# Mutating a minibinder against a bacterial DUF86 protein

Our target was a DUF86 domain-containing protein from bacteria.

Target sequence: MTQHDDRVRIRHALDAARKILASTKSWSRKDLDLEQLPTLGLIRLLEVIGEAAAQVSVETQAAHPDVPWRKMTGLRHRLIHGYFNVNLDIVWDTIQEDLPPLIRSLDQALRTLGTD

Starting binder sequence: MPPKVRRALARASSAFSRLYFTLLLAEAEARGGKMSDEEFLARLEAFFDPDEEEEAQDMLEGYKDWKAQ

Structure prediction before any mutation:
Amino acid sequence: MTQHDDRVRIRHALDAARKILASTKSWSRKDLDLEQLPTLGLIRLLEVIGEAAAQVSVETQAAHPDVPWRKMTGLRHRLIHGYFNVNLDIVWDTIQEDLPPLIRSLDQALRTLGTD
Amino acid sequence: MPPKVRRALARASSAFSRLYFTLLLAEAEARGGKMSDEEFLARLEAFFDPDEEEEAQDMLEGYKDWKAQ
Repeated sequence: MTQHDDRVRIRHALDAARKILASTKSWSRKDLDLEQLPTLGLIRLLEVIGEAAAQVSVETQAAHPDVPWRKMTGLRHRLIHGYFNVNLDIVWDTIQEDLPPLIRSLDQALRTLGTD
Repeated sequence: MPPKVRRALARASSAFSRLYFTLLLAEAEARGGKMSDEEFLARLEAFFDPDEEEEAQDMLEGYKDWKAQ
């Protein structure tokens, strides 16, 4: 894998995180509802963040330790299945508490790699 | 909710960590409780950095409580 591939993966995660925050900017917790198509899209975008992080090279991860790579990779779990319960309170907390600092860290990493 | 599950959730370092723990519990439930303590711990160790071992251990203890109910 090359640094170009790492930049693409980081941009995918960053774009997904930004889209989640933009889409939920005017929401409260009660707007997060599995019967609504926008919620399903947000949950898929969380999975996209995890899939992208899992594909970033170990070298790039080591160079940017402020990014929580392992925790992002944990989002690879398919959050939507008919047989397991998604705790939407915790999903909401993740969006509100973890995505803003994640965006800052990913943006910094991308700018560093982009100067190459 | 078993007391050690509550403790692990309350002590979790982030909402990411709480989310991952609940997803592992859901996976274990879907598998009919066939996830061993060793497998559960291995999944936690893949998620947490080495300096977060206490948090991982809290969650493993929560899993043991959860299985016993």

Every structure and every effect on binding here was a computational prediction, not a measurement.

## 1. S17→N

In our computational screen, S17→N, in the binder's second helix, was predicted to weaken binding. The serine had only grazed target K71, and with asparagine the binder could not be placed reliably. So faint a contact did not explain the loss. The starting design remained the parent sequence, our best so far.

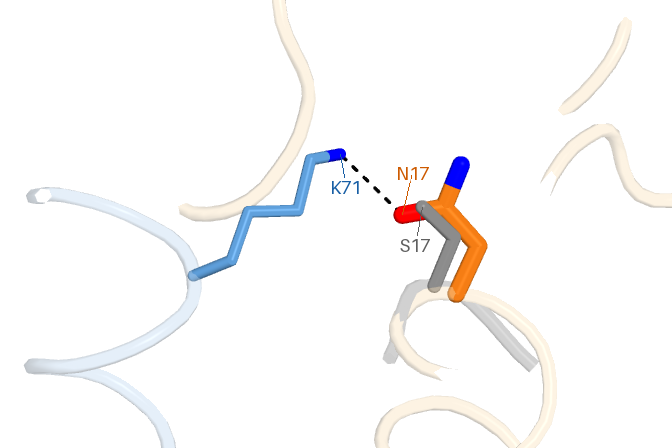
Binder S17→N near target K71, with the old side chain in gray, the new one in orange and the target in blue. Throughout, dashed lines are the polar contacts of just the one model drawn; only those that persist from model to model count as bonds in the text.

## 2. F16→Q

Taken on its own, F16→Q appeared to disfavor predicted binding. This helix 2 ring had rested against target K71, L75, T94 and D98, while its backbone hydrogen-bonded to D98. The variant had no convincing placement, plausibly because a polar amide is a poor substitute for a broad hydrophobic ring.

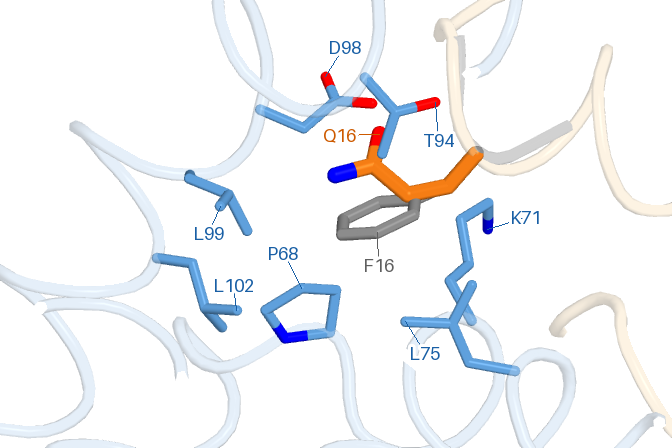
Binder F16→Q, laid onto the parent's pose, with target P68, K71, L75, T94, D98, L99 and L102.

## 3. L19→E

With L19→E in place, the modelled binder appeared to underperform the parent sequence. One turn further along helix 2, the leucine had leaned on target I90. With glutamate, the binding arrangement became uncertain. Think of the cost of pulling a charge out of water to meet an isoleucine, and you have a likely reason.

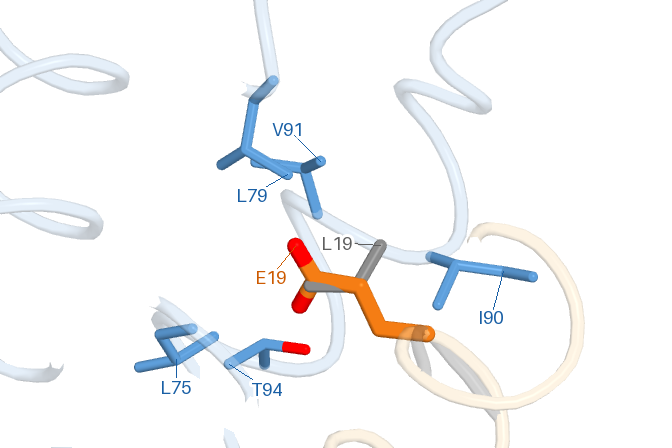
Binder L19→E, laid onto the parent's pose, with target L75, L79, I90, V91 and T94.

## 4. R18→L and E45→D

Given R18→L and E45→D, the variant was expected to fall short of the parent sequence in binding the target. Binder R18, in helix 2, had touched target I90 and formed salt bridges with D93 and E97. Binder E45, in helix 3, had made a backbone hydrogen bond to target R70. No dependable complex emerged, and although leucine cannot form salt bridges, we could not assign the loss to either mutation.

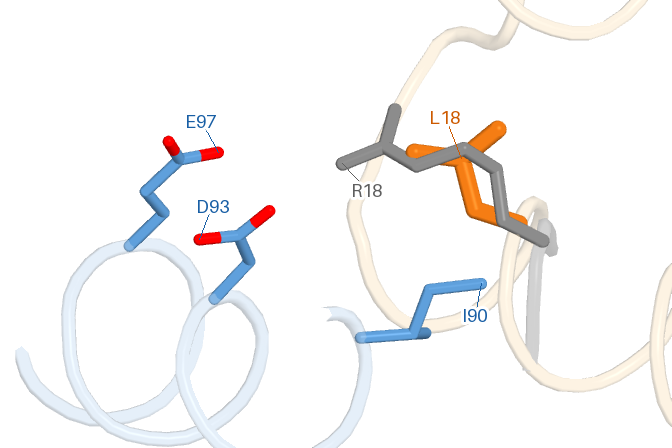
Binder R18→L with target I90, D93 and E97.

## 5. E52→Y

Our screen predicted that E52→Y would weaken binding. This glutamate, in a binder loop, had formed a salt bridge with target K71, and the variant's position on the target was unresolved. Tyrosine is neutral and bulkier, so the missing charge pair was a reasonable explanation.

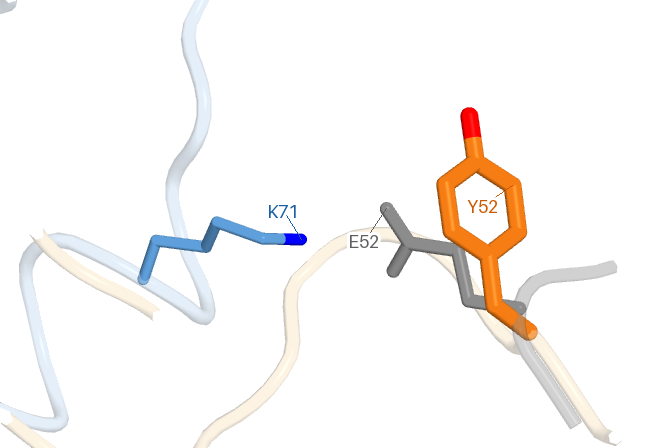
Binder E52→Y, laid onto the parent's pose, with target K71.

## 6. F47→D

By itself, F47→D appeared to work against binding in the prediction. Here we were in helix 3, where the phenylalanine had lain over target K71 and G74. Glycine has no side chain, so it leaves room for a ring to approach the helix closely. A short, charged aspartate probably could not cover that surface, and the variant found no reliable fit.

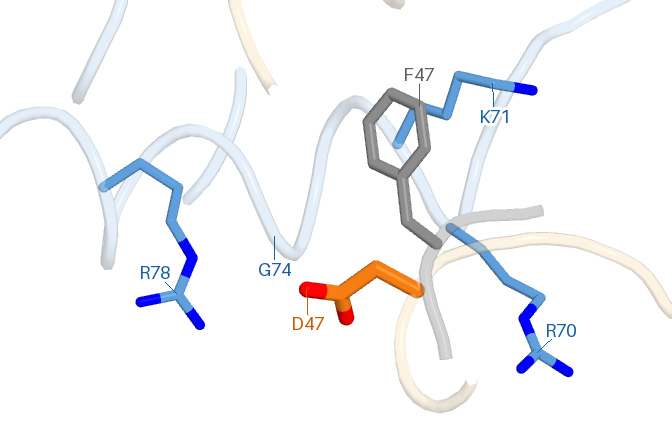
Binder F47→D with target R70, K71, G74 and R78.

## 7. F16→Y

With F16→Y in place, the binder appeared to trail the parent sequence in predicted binding. Notice how small the change was: one hydroxyl on the ring that had met target K71, L75, T94 and D98. Yet the complex could no longer be modelled with confidence. Together with the glutamine result, this suggested a site that tolerated polar groups poorly.

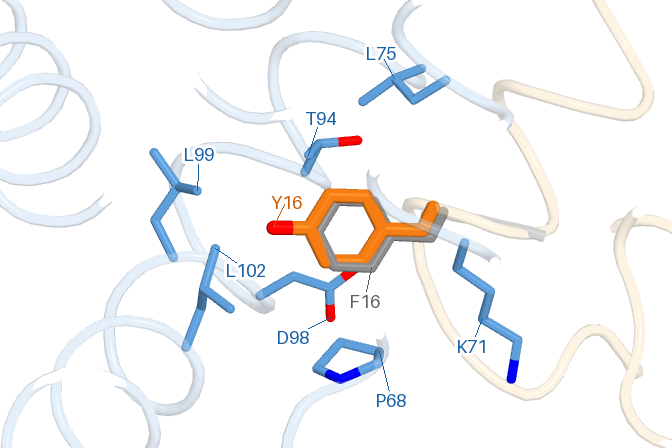
Binder F16→Y with target P68, K71, L75, T94, D98, L99 and L102.

## 8. A15→G and S17→N

Given A15→G and S17→N, both in helix 2, the variant was expected to bind about as well as the parent sequence. Glycine gave up alanine's packing against target D93 and T94, kept the backbone hydrogen bond to D98 and added one to T94. The asparagine hydrogen-bonded to target K71. Elsewhere, binder R18 lost target I90 and D93, and binder L23 lost target H77.

Recall that S17→N alone had fared worse, so glycine seemed to offset it. Neither mutation was carried forward from this variant.

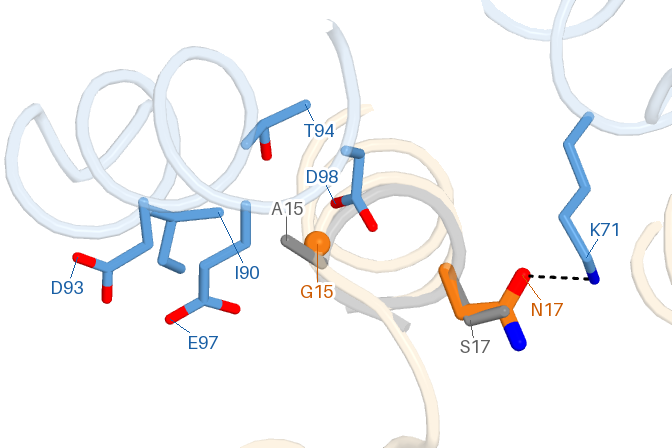
Binder A15→G and S17→N with target K71, I90, D93, T94, E97 and D98.

## 9. F47→W

In our screen, F47→W was predicted to reduce binding. Tryptophan kept an aromatic ring where phenylalanine had covered target K71 and G74, but the variant had no clear docking position. Aromatic character was apparently not enough, and the larger ring may have been hard to accommodate.

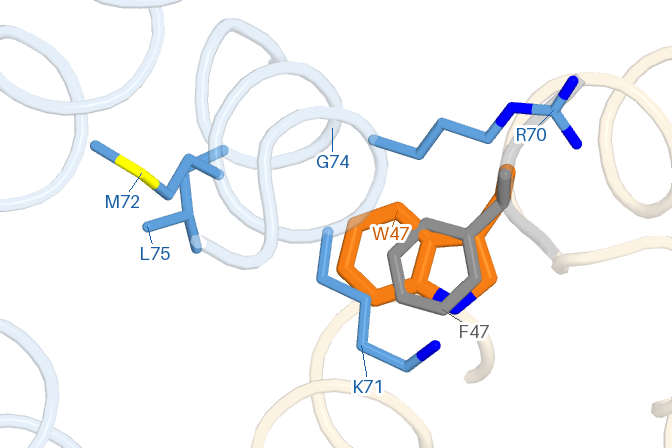
Binder F47→W with target R70, K71, M72, G74 and L75.

## 10. L19→F

Considered alone, L19→F appeared to disfavor computed binding. The side chain that had faced target I90 stayed hydrophobic, yet no trustworthy arrangement resulted. With glutamate and phenylalanine both faring worse, this position seemed to depend on leucine's shape as well as its nonpolar character.

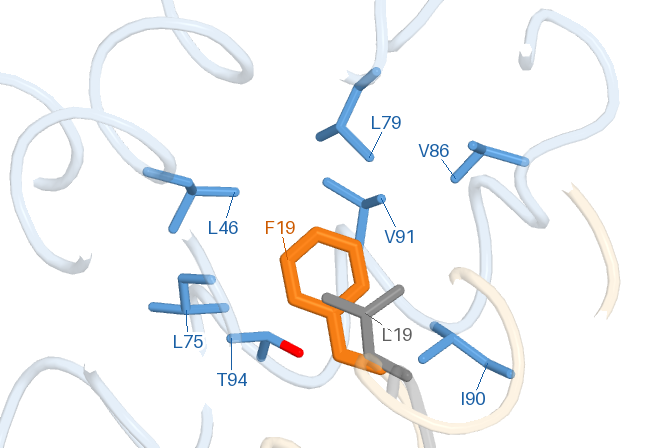
Binder L19→F with target L46, L75, L79, V86, I90, V91 and T94.

## 11. R18→W and T22→V

With R18→W and T22→V in helix 2, the modelled binder appeared to bind less well than the parent sequence. Tryptophan removed the charge that had paired with target D93 and E97, while valine replaced a threonine that only brushed target I90. The variant could not be positioned with any certainty, and either mutation might have been responsible.

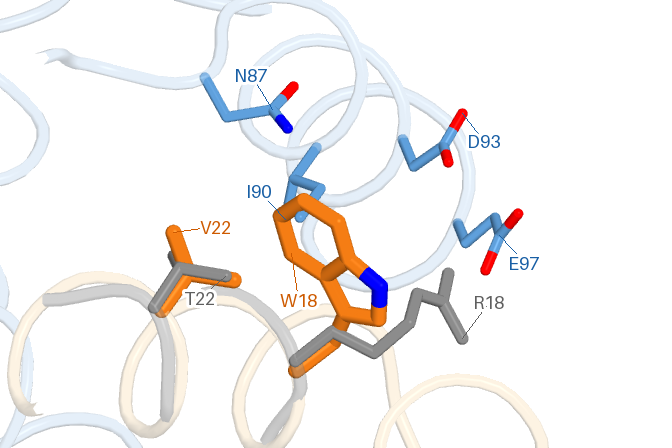
Binder R18→W and T22→V, laid onto the parent's pose, with target N87, I90, D93 and E97.

## 12. A30→Q and R43→E

Given A30→Q and R43→E, the variant was expected to far surpass the parent sequence in binding the target. In helix 2, the alanine had made no lasting contact, and glutamine just reached target F84 and N85. In helix 3, an arginine that had skimmed target H77 became a glutamate forming a salt bridge with target R78.

Binder L19 also gained target L75 and V91, and binder Y20 gained target R78, while binder F16 and L23 lost target K71 and H77, respectively. Reversing a positive charge near a target arginine was an attractive explanation, though neither mutation was tested alone. Both went into the new parent sequence.

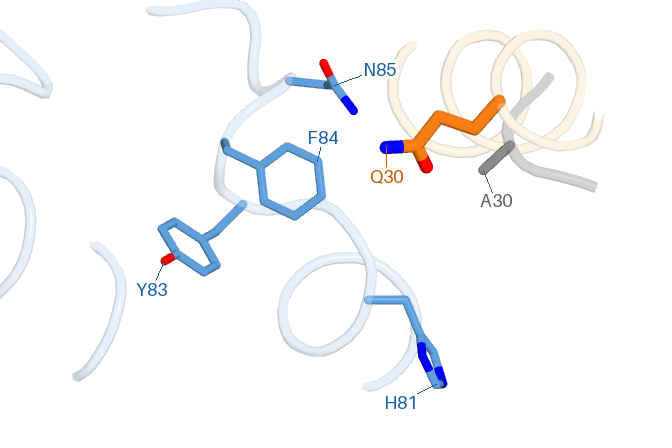
Binder A30→Q with target H81, Y83, F84 and N85.

## 13. A15→G

In our computational screen, A15→G was predicted to strengthen binding. Glycine again surrendered packing against target D93 and T94 while keeping its backbone hydrogen bond to D98. Binder F16, L19 and L23 gained contact with target P68, T94 and N85, respectively. In exchange, binder F16 lost its backbone bond to target D98, and binder R18 lost its salt bridges to target D93 and E97.

Perhaps removing the methyl group let helix 2 seat its hydrophobic side chains better. This variant became the parent sequence.

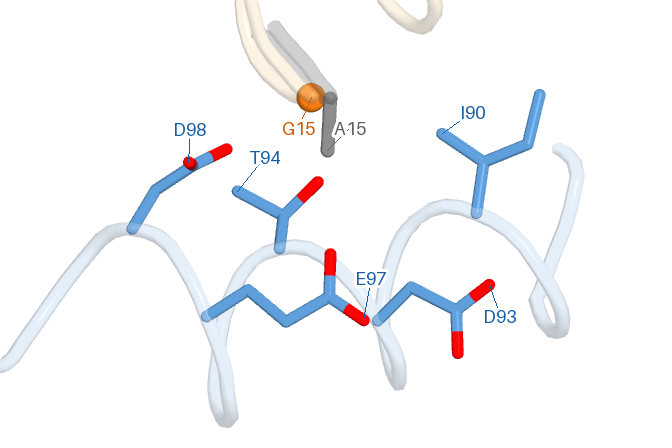
Binder A15→G with target I90, D93, T94, E97 and D98.

## 14. E27→N and F47→K

Taken together, E27→N and F47→K appeared to strongly disfavor predicted binding. In helix 2, the glutamate's salt bridge to target R78 disappeared, and asparagine found no regular partner. The lysine lay against target R70, leaving the ring's former site at K71 and G74. Binder Y20 and L23 also lost target R78, and new contacts elsewhere did not compensate. Both mutations plausibly contributed, and neither was kept.

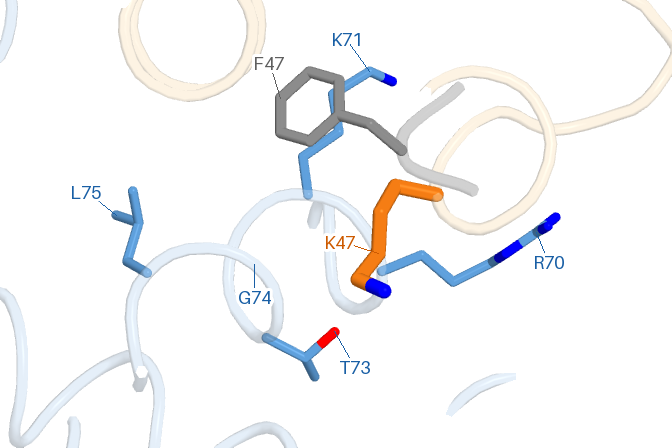
Binder F47→K with target R70, K71, T73, G74 and L75.

## 15. R18→L and L19→E

With R18→L and L19→E in place, the binder appeared to fall far below the parent sequence in modelled binding. Binder R18 had touched target I90, and binder L19 had by now nestled among target L75, I90, V91 and T94. The variant gave no credible complex. A charge in that largely nonpolar patch was the likelier cause, since L19→E had also fared worse alone, but R18→L might have added to it.

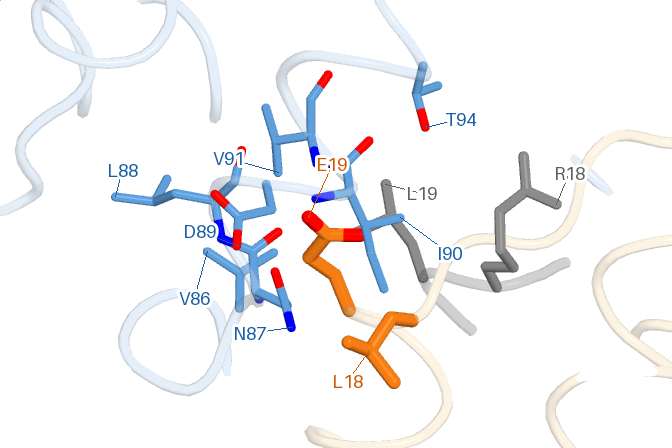
Binder L19→E and R18→L, laid onto the parent's pose, with target V86, N87, L88, D89, I90, V91 and T94.

## 16. T22→D and E27→W

Given T22→D and E27→W, the variant was expected to bind far less well than the parent sequence. Where threonine had only grazed target N87 and I90, aspartate hydrogen-bonded to the N87 backbone and pressed against I90. Tryptophan lay along target R78 but could not preserve the salt bridge. Among other shifts, binder L19 lost target T94 and binder L23 lost target N85, while binder R18 regained target E97.

Both variants lacking binder E27 had now suffered badly, which hinted that its charge mattered, although each carried a second mutation.

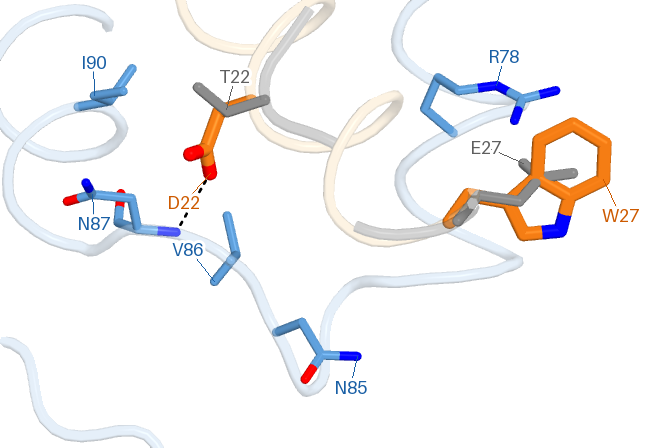
Binder T22→D and E27→W with target R78, N85, V86, N87 and I90.

## 17. F48→L

Our screen predicted that F48→L would leave binding about unchanged. This loop residue lost its packing against target K71 but kept its backbone hydrogen bond to target R70, and binder S13 gained a hydrogen bond to target K71. The backbone may have mattered more here than the ring. The parent sequence kept its phenylalanine.

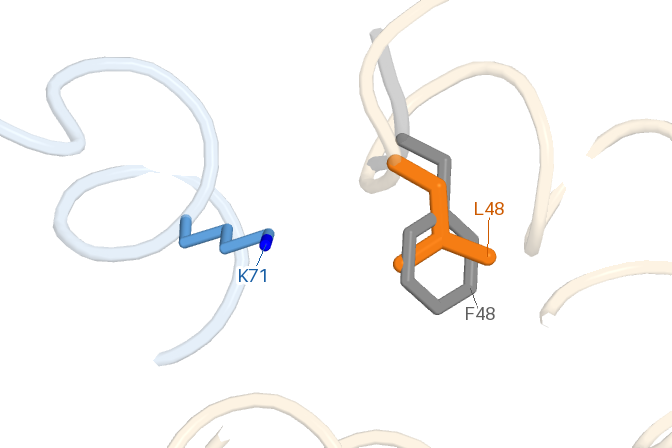
Binder F48→L with target K71.

## 18. F16→Q and E52→R

As a pair, F16→Q and E52→R appeared to disfavor computed binding sharply. The phenylalanine had been surrounded by target P68, K71, L75, T94, L99 and L102, and the glutamate had paired with target K71. The variant's placement was unreliable. Putting an amide in a hydrophobic site and a positive charge near a lysine probably both hurt, in keeping with the earlier single mutations at these positions.

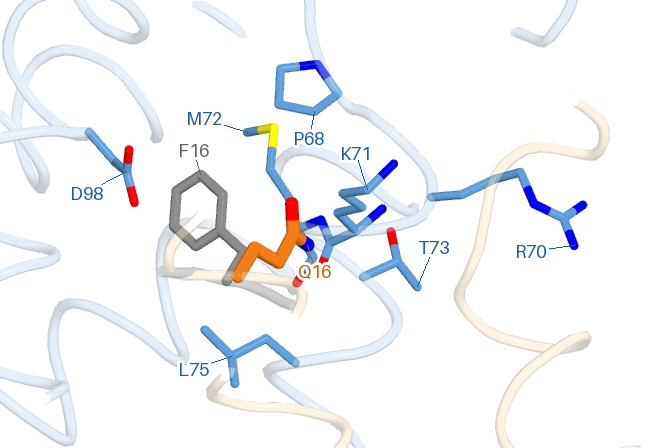
Binder F16→Q, laid onto the parent's pose, with target P68, R70, K71, M72, T73, L75 and D98.

## The final design and what the predictions favored

The best design was variant 13, carrying A15→G, A30→Q and R43→E. Its interface was modelled with confidence, and it was predicted to bind far better than the start.

Final binder sequence: MPPKVRRALARASSGFSRLYFTLLLAEAEQRGGKMSDEEFLAELEAFFDPDEEEEAQDMLEGYKDWKAQ

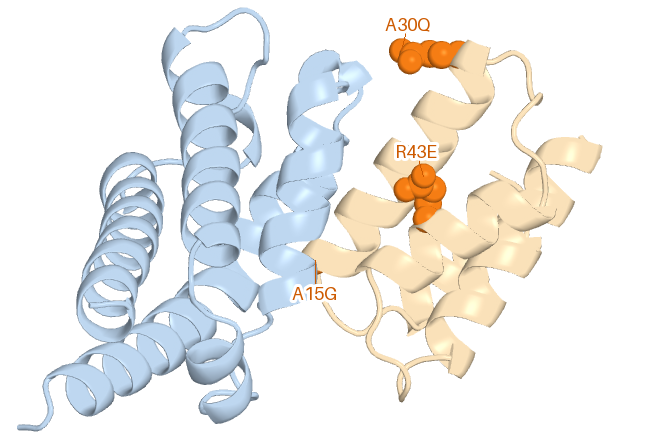
The whole final complex, with the target in pale blue, the binder in pale orange and the side chains that differ from the start as orange spheres.

So what did this target want from a binder? First, the predictions favored closely fitted hydrophobic side chains: phenylalanine at binder position 16 against target L75, L99 and L102, leucine at 19 against target I90 and V91, and phenylalanine at 47 over target K71 and G74. Binder Y20 and L23 extended this surface toward target R78, though neither was varied.

Second, they favored acidic side chains facing the target's basic ones. Binder E27 and E43 paired with target R78, binder D49 with target R70, and binder E52 with target K71. Of these, only E52 was mutated alone, and E43 shared its gain with binder Q30.

Third, they favored glycine over alanine at binder position 15, beside target D98, while position 48 accepted leucine with its backbone bond to target R70 intact. The changes to avoid, on these predictions, were polar, charged or larger side chains at binder positions 16, 19 and 47, and the loss of the negative charge at 52 and probably at 27.